The binder, a nanobody, covered a patch of a sterol-binding protein from Nitrospirillum made up of a helix, the loop and strand that follow it, and a few neighbouring residues. All structures and changes in binding described here were computed, not measured.

Target: MVSVEDFIESVVGKLKTAIAAKPAPAKSLKIKIKDVGVVLANAATVEAQEGAADTVITVSRSDFENLASGKLNPQMAYLQGKIKIEGDPAAALQWLPFIQGKVS

Starting nanobody: QVQLQESGGGLVQAGGSLRLSCAASGSSLDLYIFGWYRQAPGKEREQVAGILGGDLTYYADSVKGRFTISRDNDTVYLQMNSLKPEDTAVYYCAANYPLGPGDPGEYEYWGQGTQVTVSS

Computed backbone of the complex, before any changes:
Amino acid sequence: MVSVEDFIESVVGKLKTAIAAKPAPAKSLKIKIKDVGVVLANAATVEAQEGAADTVITVSRSDFENLASGKLNPQMAYLQGKIKIEGDPAAALQWLPFIQGKVS
Amino acid sequence: QVQLQESGGGLVQAGGSLRLSCAASGSSLDLYIFGWYRQAPGKEREQVAGILGGDLTYYADSVKGRFTISRDNDTVYLQMNSLKPEDTAVYYCAANYPLGPGDPGEYEYWGQGTQVTVSS
Repeated sequence: MVSVEDFIESVVGKLKTAIAAKPAPAKSLKIKIKDVGVVLANAATVEAQEGAADTVITVSRSDFENLASGKLNPQMAYLQGKIKIEGDPAAALQWLPFIQGKVS
Repeated sequence: QVQLQESGGGLVQAGGSLRLSCAASGSSLDLYIFGWYRQAPGKEREQVAGILGGDLTYYADSVKGRFTISRDNDTVYLQMNSLKPEDTAVYYCAANYPLGPGDPGEYEYWGQGTQVTVSS
């Protein structure tokens, strides 16, 4: 079982790797993973800390893991009430390939 | 604030059909996701279907191909075909505003429920 700190660090690392491969979306992103922590991504910077962002996604750890692995479709997660989004949902969706590590 | 009123429940034999209706009232209803949930005695409530707009839909695996969710203006429907005894439950209409702060996984507004009983 991965600790909360190790899990957040893996998310930060995966986003940093993806941003190195492809420029990040213009709108910044904050991911609030319930009972785990917060990841803030702005341009080339990814940090495990609170802060302001243009787009905020709130999700459980298990649903985030399933979204990141591709086991959970983002449209279905949205319809099932598994995510809350502050800001534009289309802007949030631009970050999904980065979360999944599927940037080209 | 959204208010939801279900109707259309009742007793039906296995293999039969029922159509549930949910009359919704409130402001900005087009921004809400609507869903149907059910709860059988001694079981946790489960989502069986959801709809956003007119054509973005979700179905639980247990009802795919048998249930159809649809929306006409401020009324949400659940067409239930090929009903089985295991479909027996109280069915709830629910609405959720997915934009903005708040806890995910909990729909915000609920109707009072309508009983569906499927006999063999």

Residues are numbered sequentially along each chain, without an antibody numbering scheme. The target's helix presented Q75, M76, Y78, L79 and Q80 to the nanobody, chiefly to CDR1 and CDR2. CDR3 lay along the target's loop, G81 to I83, and strand, K84 to E86.

## Step 1: L52I and P98R

Given L52I in CDR2 and P98R in CDR3, the binder was predicted to bind worse. Both original residues had rested against target Y78, and P98 had also formed a backbone hydrogen bond with target I85. The variant could not be placed reliably, so its new contacts were unknown, and the starting sequence remained the best design so far.

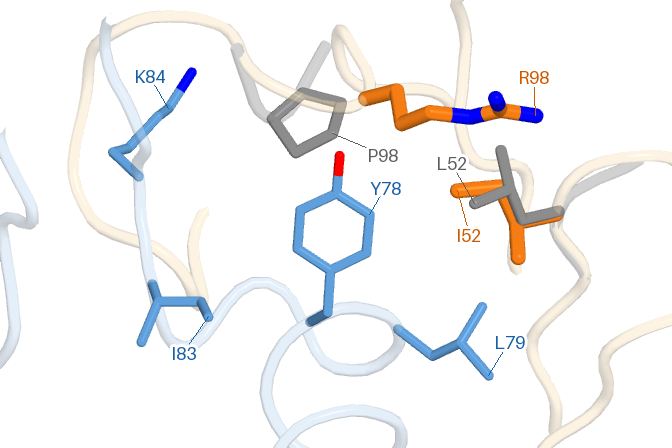
L52I and P98R overlaid on the starting pose near target Y78 and I83, with old side chains gray, new ones orange and target residues blue. Only one of the repeated predictions is pictured each time, with dashes for its possible hydrogen bonds; the description keeps to bonds found in a majority of the models.

## Step 2: P101Y and G105E

The predicted affinity of the P101Y/G105E variant decreased. In CDR3, P101 had lain against target E86, while G105 had hydrogen-bonded to target G81, backbone to backbone. Either larger side chain might have disturbed the loop, but no dependable pose emerged to show this.

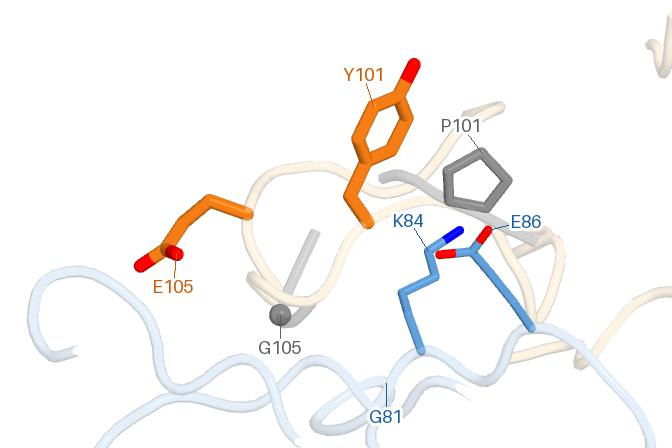
P101Y and G105E overlaid on the starting pose beside target G81, K84 and E86.

## Step 3: L56E and Y58F

When L56E and Y58F were introduced into CDR2, the modelled complex was weaker. Binder L56 had touched target Q75 and L79, and binder Y58 had covered M76, L79 and Q80, hydrogen-bonding to the last. Charge beside a hydrophobic patch or loss of the hydroxyl could have been costly, although the variant's position was uncertain.

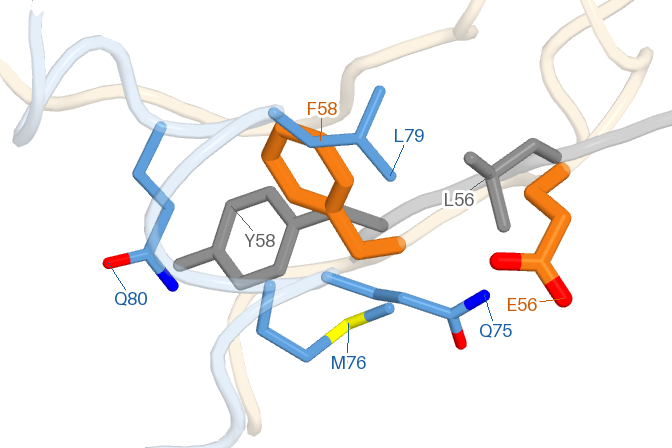
L56E and Y58F overlaid on the starting pose beside target Q75, M76, L79 and Q80.

## Step 4: P104V

With P104V in CDR3, the binder was expected to bind worse. The proline had nestled among target K34, T58, V59, K82 and I83. Valine is similarly small and nonpolar, and without a trustworthy pose the contacts offered no explanation.

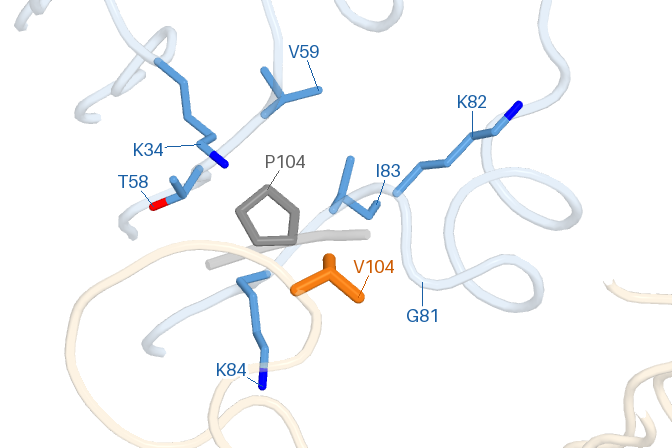
P104V overlaid on the starting pose among target K34, T58, V59, K82 and I83.

## Step 5: P101Y

The P101Y variant's computed affinity fell, and its binding position was unresolved. This mutation was therefore unfavorable even without G105E. The compact, rigid proline may have suited the space beside target E86 better than a large aromatic ring.

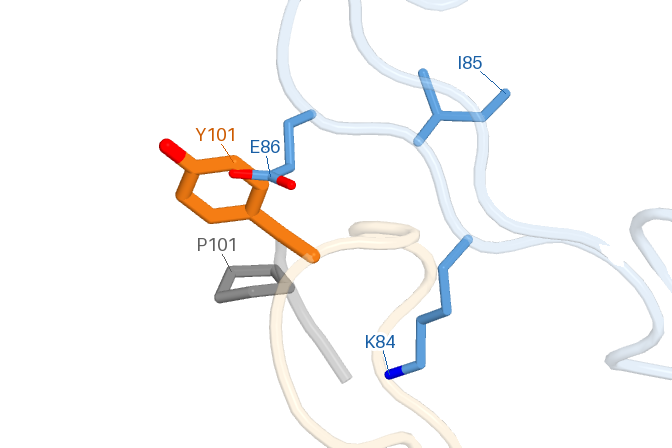
P101Y overlaid on the starting pose next to target K84, I85 and E86.

## Step 6: T57P and Y107R

Introducing T57P in CDR2 and Y107R in CDR3 gave a weaker predicted complex, with no clear arrangement. Binder T57 had only grazed target M76 and L79, whereas Y107 had hydrogen-bonded to the L79 backbone. Proline could have strained CDR2, or arginine could have fitted poorly at the helix end.

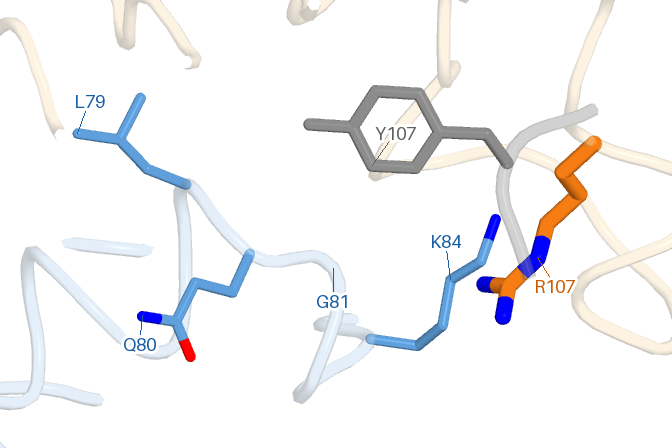
Y107R overlaid on the starting pose near target L79, Q80 and G81.

## Step 7: G105Q

Given G105Q, the binder was predicted to hold the target less well. Glycine allows close approach and unusual backbone angles, which may have supported its hydrogen bond with target G81. The variant's pose was unreliable, but that inference also fitted the earlier pair containing G105E.

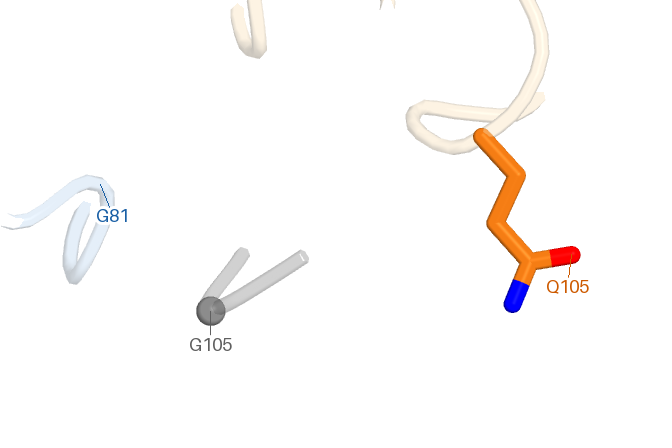
G105Q overlaid on the starting pose beside target G81.

## Step 8: L52V and G100E

The L52V/G100E variant's predicted affinity decreased. Valine shortened the binder side chain that had reached target Y78, and glutamate added bulk where CDR3 had hydrogen-bonded to the backbone of target I85. No convincing pose was found, and the two effects could not be separated.

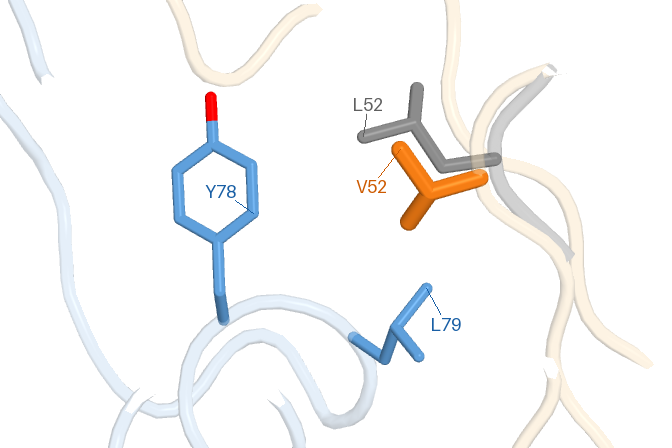
L52V overlaid on the starting pose near target Y78 and L79.

## Step 9: L52Y and L56I

When L52Y and L56I were introduced, the computed complex was weaker and its geometry uncertain. The two CDR2 leucines had together contacted target Q75, Y78 and L79. Both replacements were largely hydrophobic, suggesting that shape mattered at one or both positions.

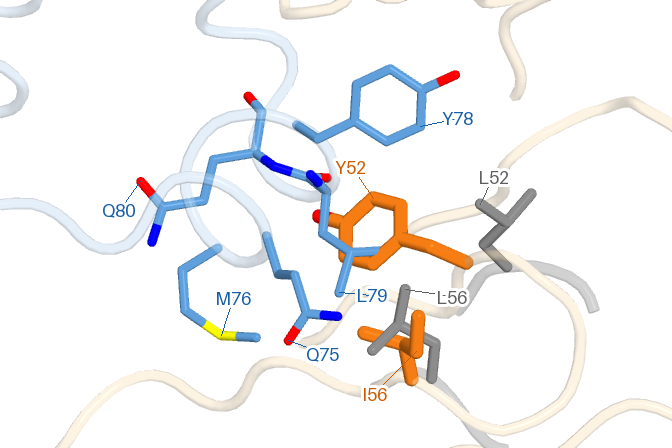
L52Y and L56I overlaid on the starting pose along target Q75, Y78 and L79.

## Step 10: I33V

With I33V in CDR1, the binder was expected to bind worse. The isoleucine had packed against target Y78 and L79. Valine is one carbon smaller and may have covered less of this patch, though its contacts could not be established.

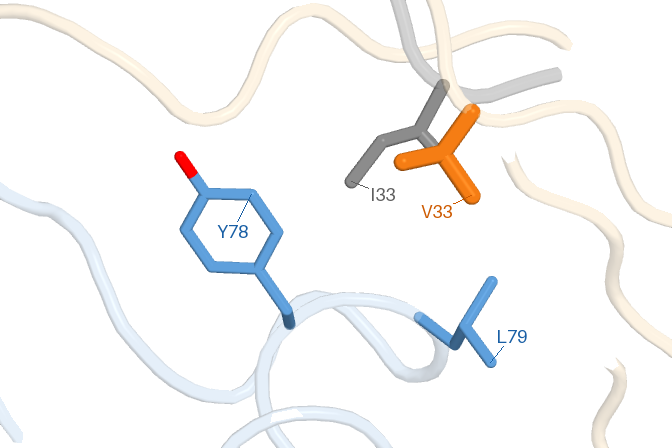
I33V beside target Y78 and L79.

## Step 11: D103S and P104H

The modelled affinity of the D103S/P104H variant dropped. Binder D103 had made only marginal contact with target K34 and K84. Serine removed a negative charge near these lysines, while histidine put a larger, polar ring at the proline's site by target V59 and I83. Either might have hurt, but the pose was too doubtful to tell.

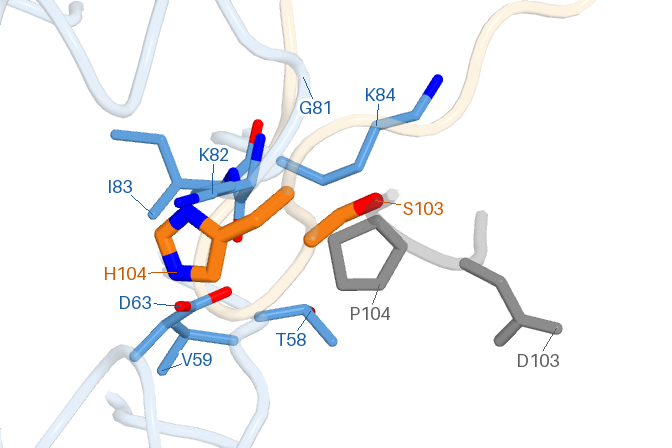
D103S and P104H overlaid on the starting pose near target T58, V59, I83 and K84.

## Step 12: P98K and L99Y

With P98K and L99Y introduced into CDR3, the predicted complex was weaker and poorly defined. Binder P98 had met target Y78 and I85, and L99 had touched target P89. As in step 1, a flexible, positive residue replaced P98, possibly loosening the loop, although neither change at that position was tested alone.

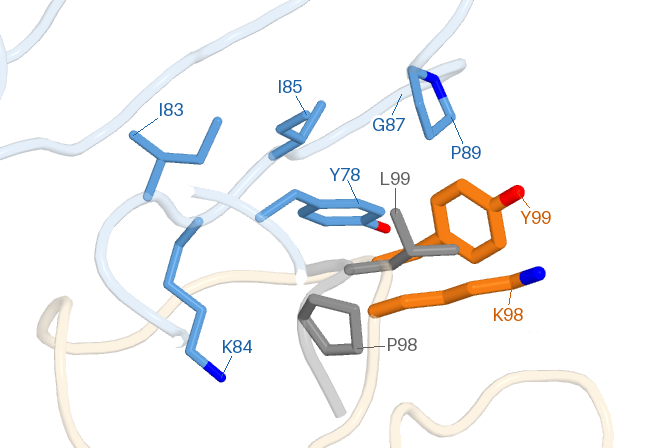
P98K and L99Y near target Y78, I85 and P89.

## Step 13: I33V and D103E

Given I33V and D103E, the binder was predicted to bind better, and this became the best design so far. Binder V33 kept contact with target L79 but not Y78. E103 lay against target K34 and formed a salt bridge with it, plausibly because glutamate reaches farther than aspartate.

Elsewhere, binder Y107 gained contact with target G81, Y58 lost its hydrogen bond to target Q80, and P104 no longer touched target K82. Since I33V alone had been unfavorable, D103E made the difference in this background. Whether the valine contributed anything remained unknown.

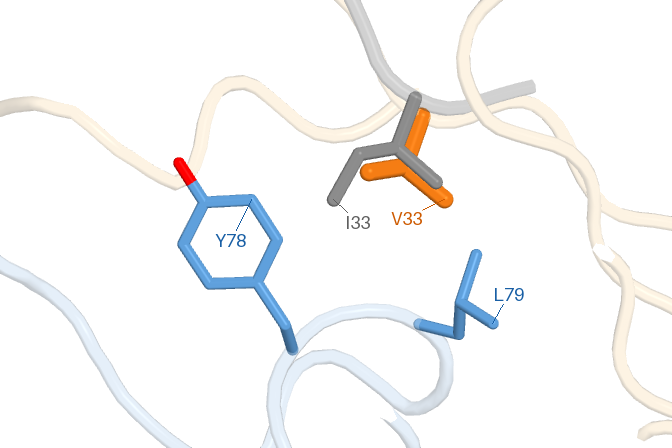
I33V next to target Y78 and L79.

## Step 14: I51W and G100R

The predicted affinity of the I51W/G100R variant fell sharply, and both mutations were discarded. Binder I51, in CDR2, had scarcely reached target L79, while G100 had bonded to the backbone of target I85. Tryptophan may have distorted CDR2, or arginine may have crowded the target strand. No credible pose was available to distinguish these possibilities.

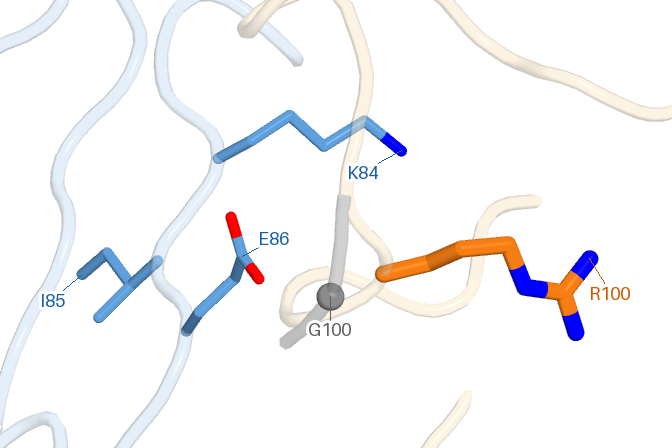
G100R overlaid on the earlier design's pose beside target K84, I85 and E86.

## Step 15: P104V

When P104V was introduced into the design carrying V33 and E103, the modelled complex was tighter, and the mutation was kept. In this background, proline had contacted target T58, V59 and I83. Valine retained these and added K82 and K84, perhaps fitting its branched side chain against the nonpolar stems of the lysines. The same mutation had been unfavorable in step 4, so its effect evidently depended on the earlier changes, possibly the adjacent E103.

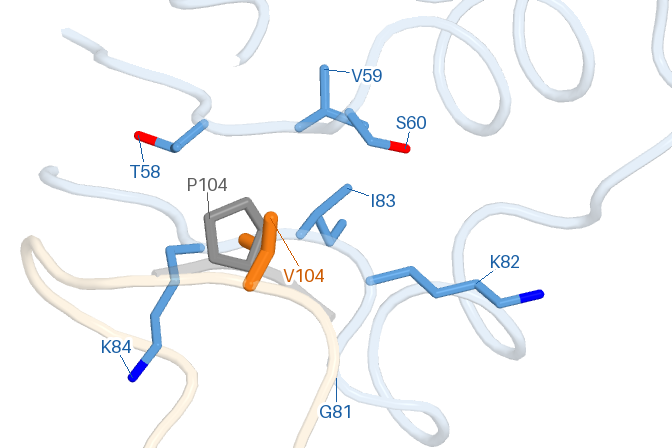
P104V among target T58, V59, K82, I83 and K84.

## Step 16: L99Y and Y107F

Given L99Y and Y107F, the binder was predicted to bind far better, and both were retained. Binder Y99 touched target Y78 and P89, as the leucine had by this stage, but offered a broader, aromatic surface. Binder Y107 had touched target Q80 and hydrogen-bonded to the L79 backbone. F107 gave up that bond and lay against L79, Q80 and G81, while binder L52 lost contact with target Y78.

Better nonpolar packing may have outweighed these losses, but neither mutation could be credited alone.

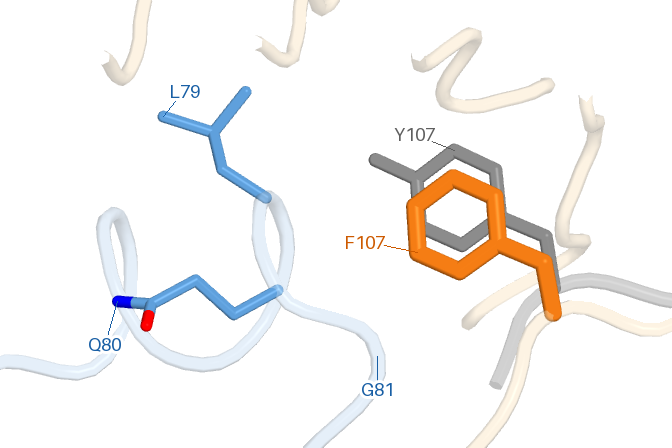
Y107F against target L79, Q80 and G81.

## The resulting design

The best design overall carried I33V, L99Y, D103E, P104V and Y107F. It was predicted to bind far better than the starting nanobody, with moderate confidence in the modelled interface.

Final nanobody: QVQLQESGGGLVQAGGSLRLSCAASGSSLDLYVFGWYRQAPGKEREQVAGILGGDLTYYADSVKGRFTISRDNDTVYLQMNSLKPEDTAVYYCAANYPYGPGEVGEFEYWGQGTQVTVSS

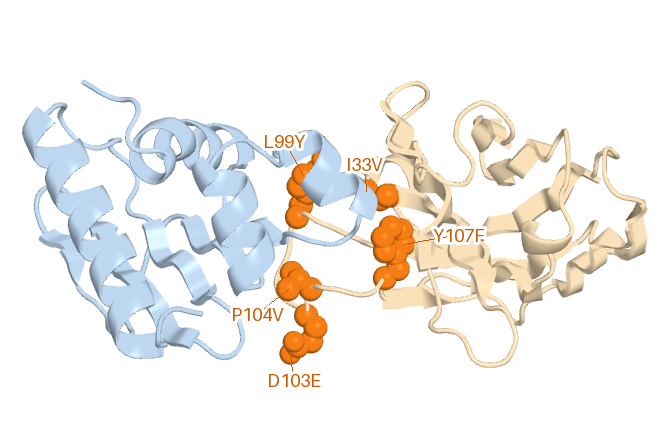
The whole final complex, with the target pale blue, the binder pale orange and side chains that differ from the start shown as orange spheres.

## What the target wanted from a binder

The predictions favored hydrophobic and aromatic cover for the target's helix. Binder V33, L56, Y58 and F107 surrounded target L79, whose backbone also accepted a hydrogen bond from framework residue Q47. Binder P98 and Y99 covered target Y78, with Y99 extending to P89.

Along the target's loop and strand, they favored backbone pairing and compact side chains. Binder Y97 bonded to target K84, P98 and G100 to I85, and G105 to G81. P101 rested on target E86, and V104 fitted by V59 and I83. Acidic residues suited the nearby lysines: binder E108 paired with target K84, and E103 was favorable when introduced, although its bridge to K34 was not evident in the final model.

The predictions argued against enlarging binder P101 or G105. Less directly, because the mutations came in pairs, they discouraged long, charged residues at binder positions 56, 98, 100 and 107, and replacement of L52. They favored V33 and V104 only in combination with other changes, so neither could be assumed to suit a different background.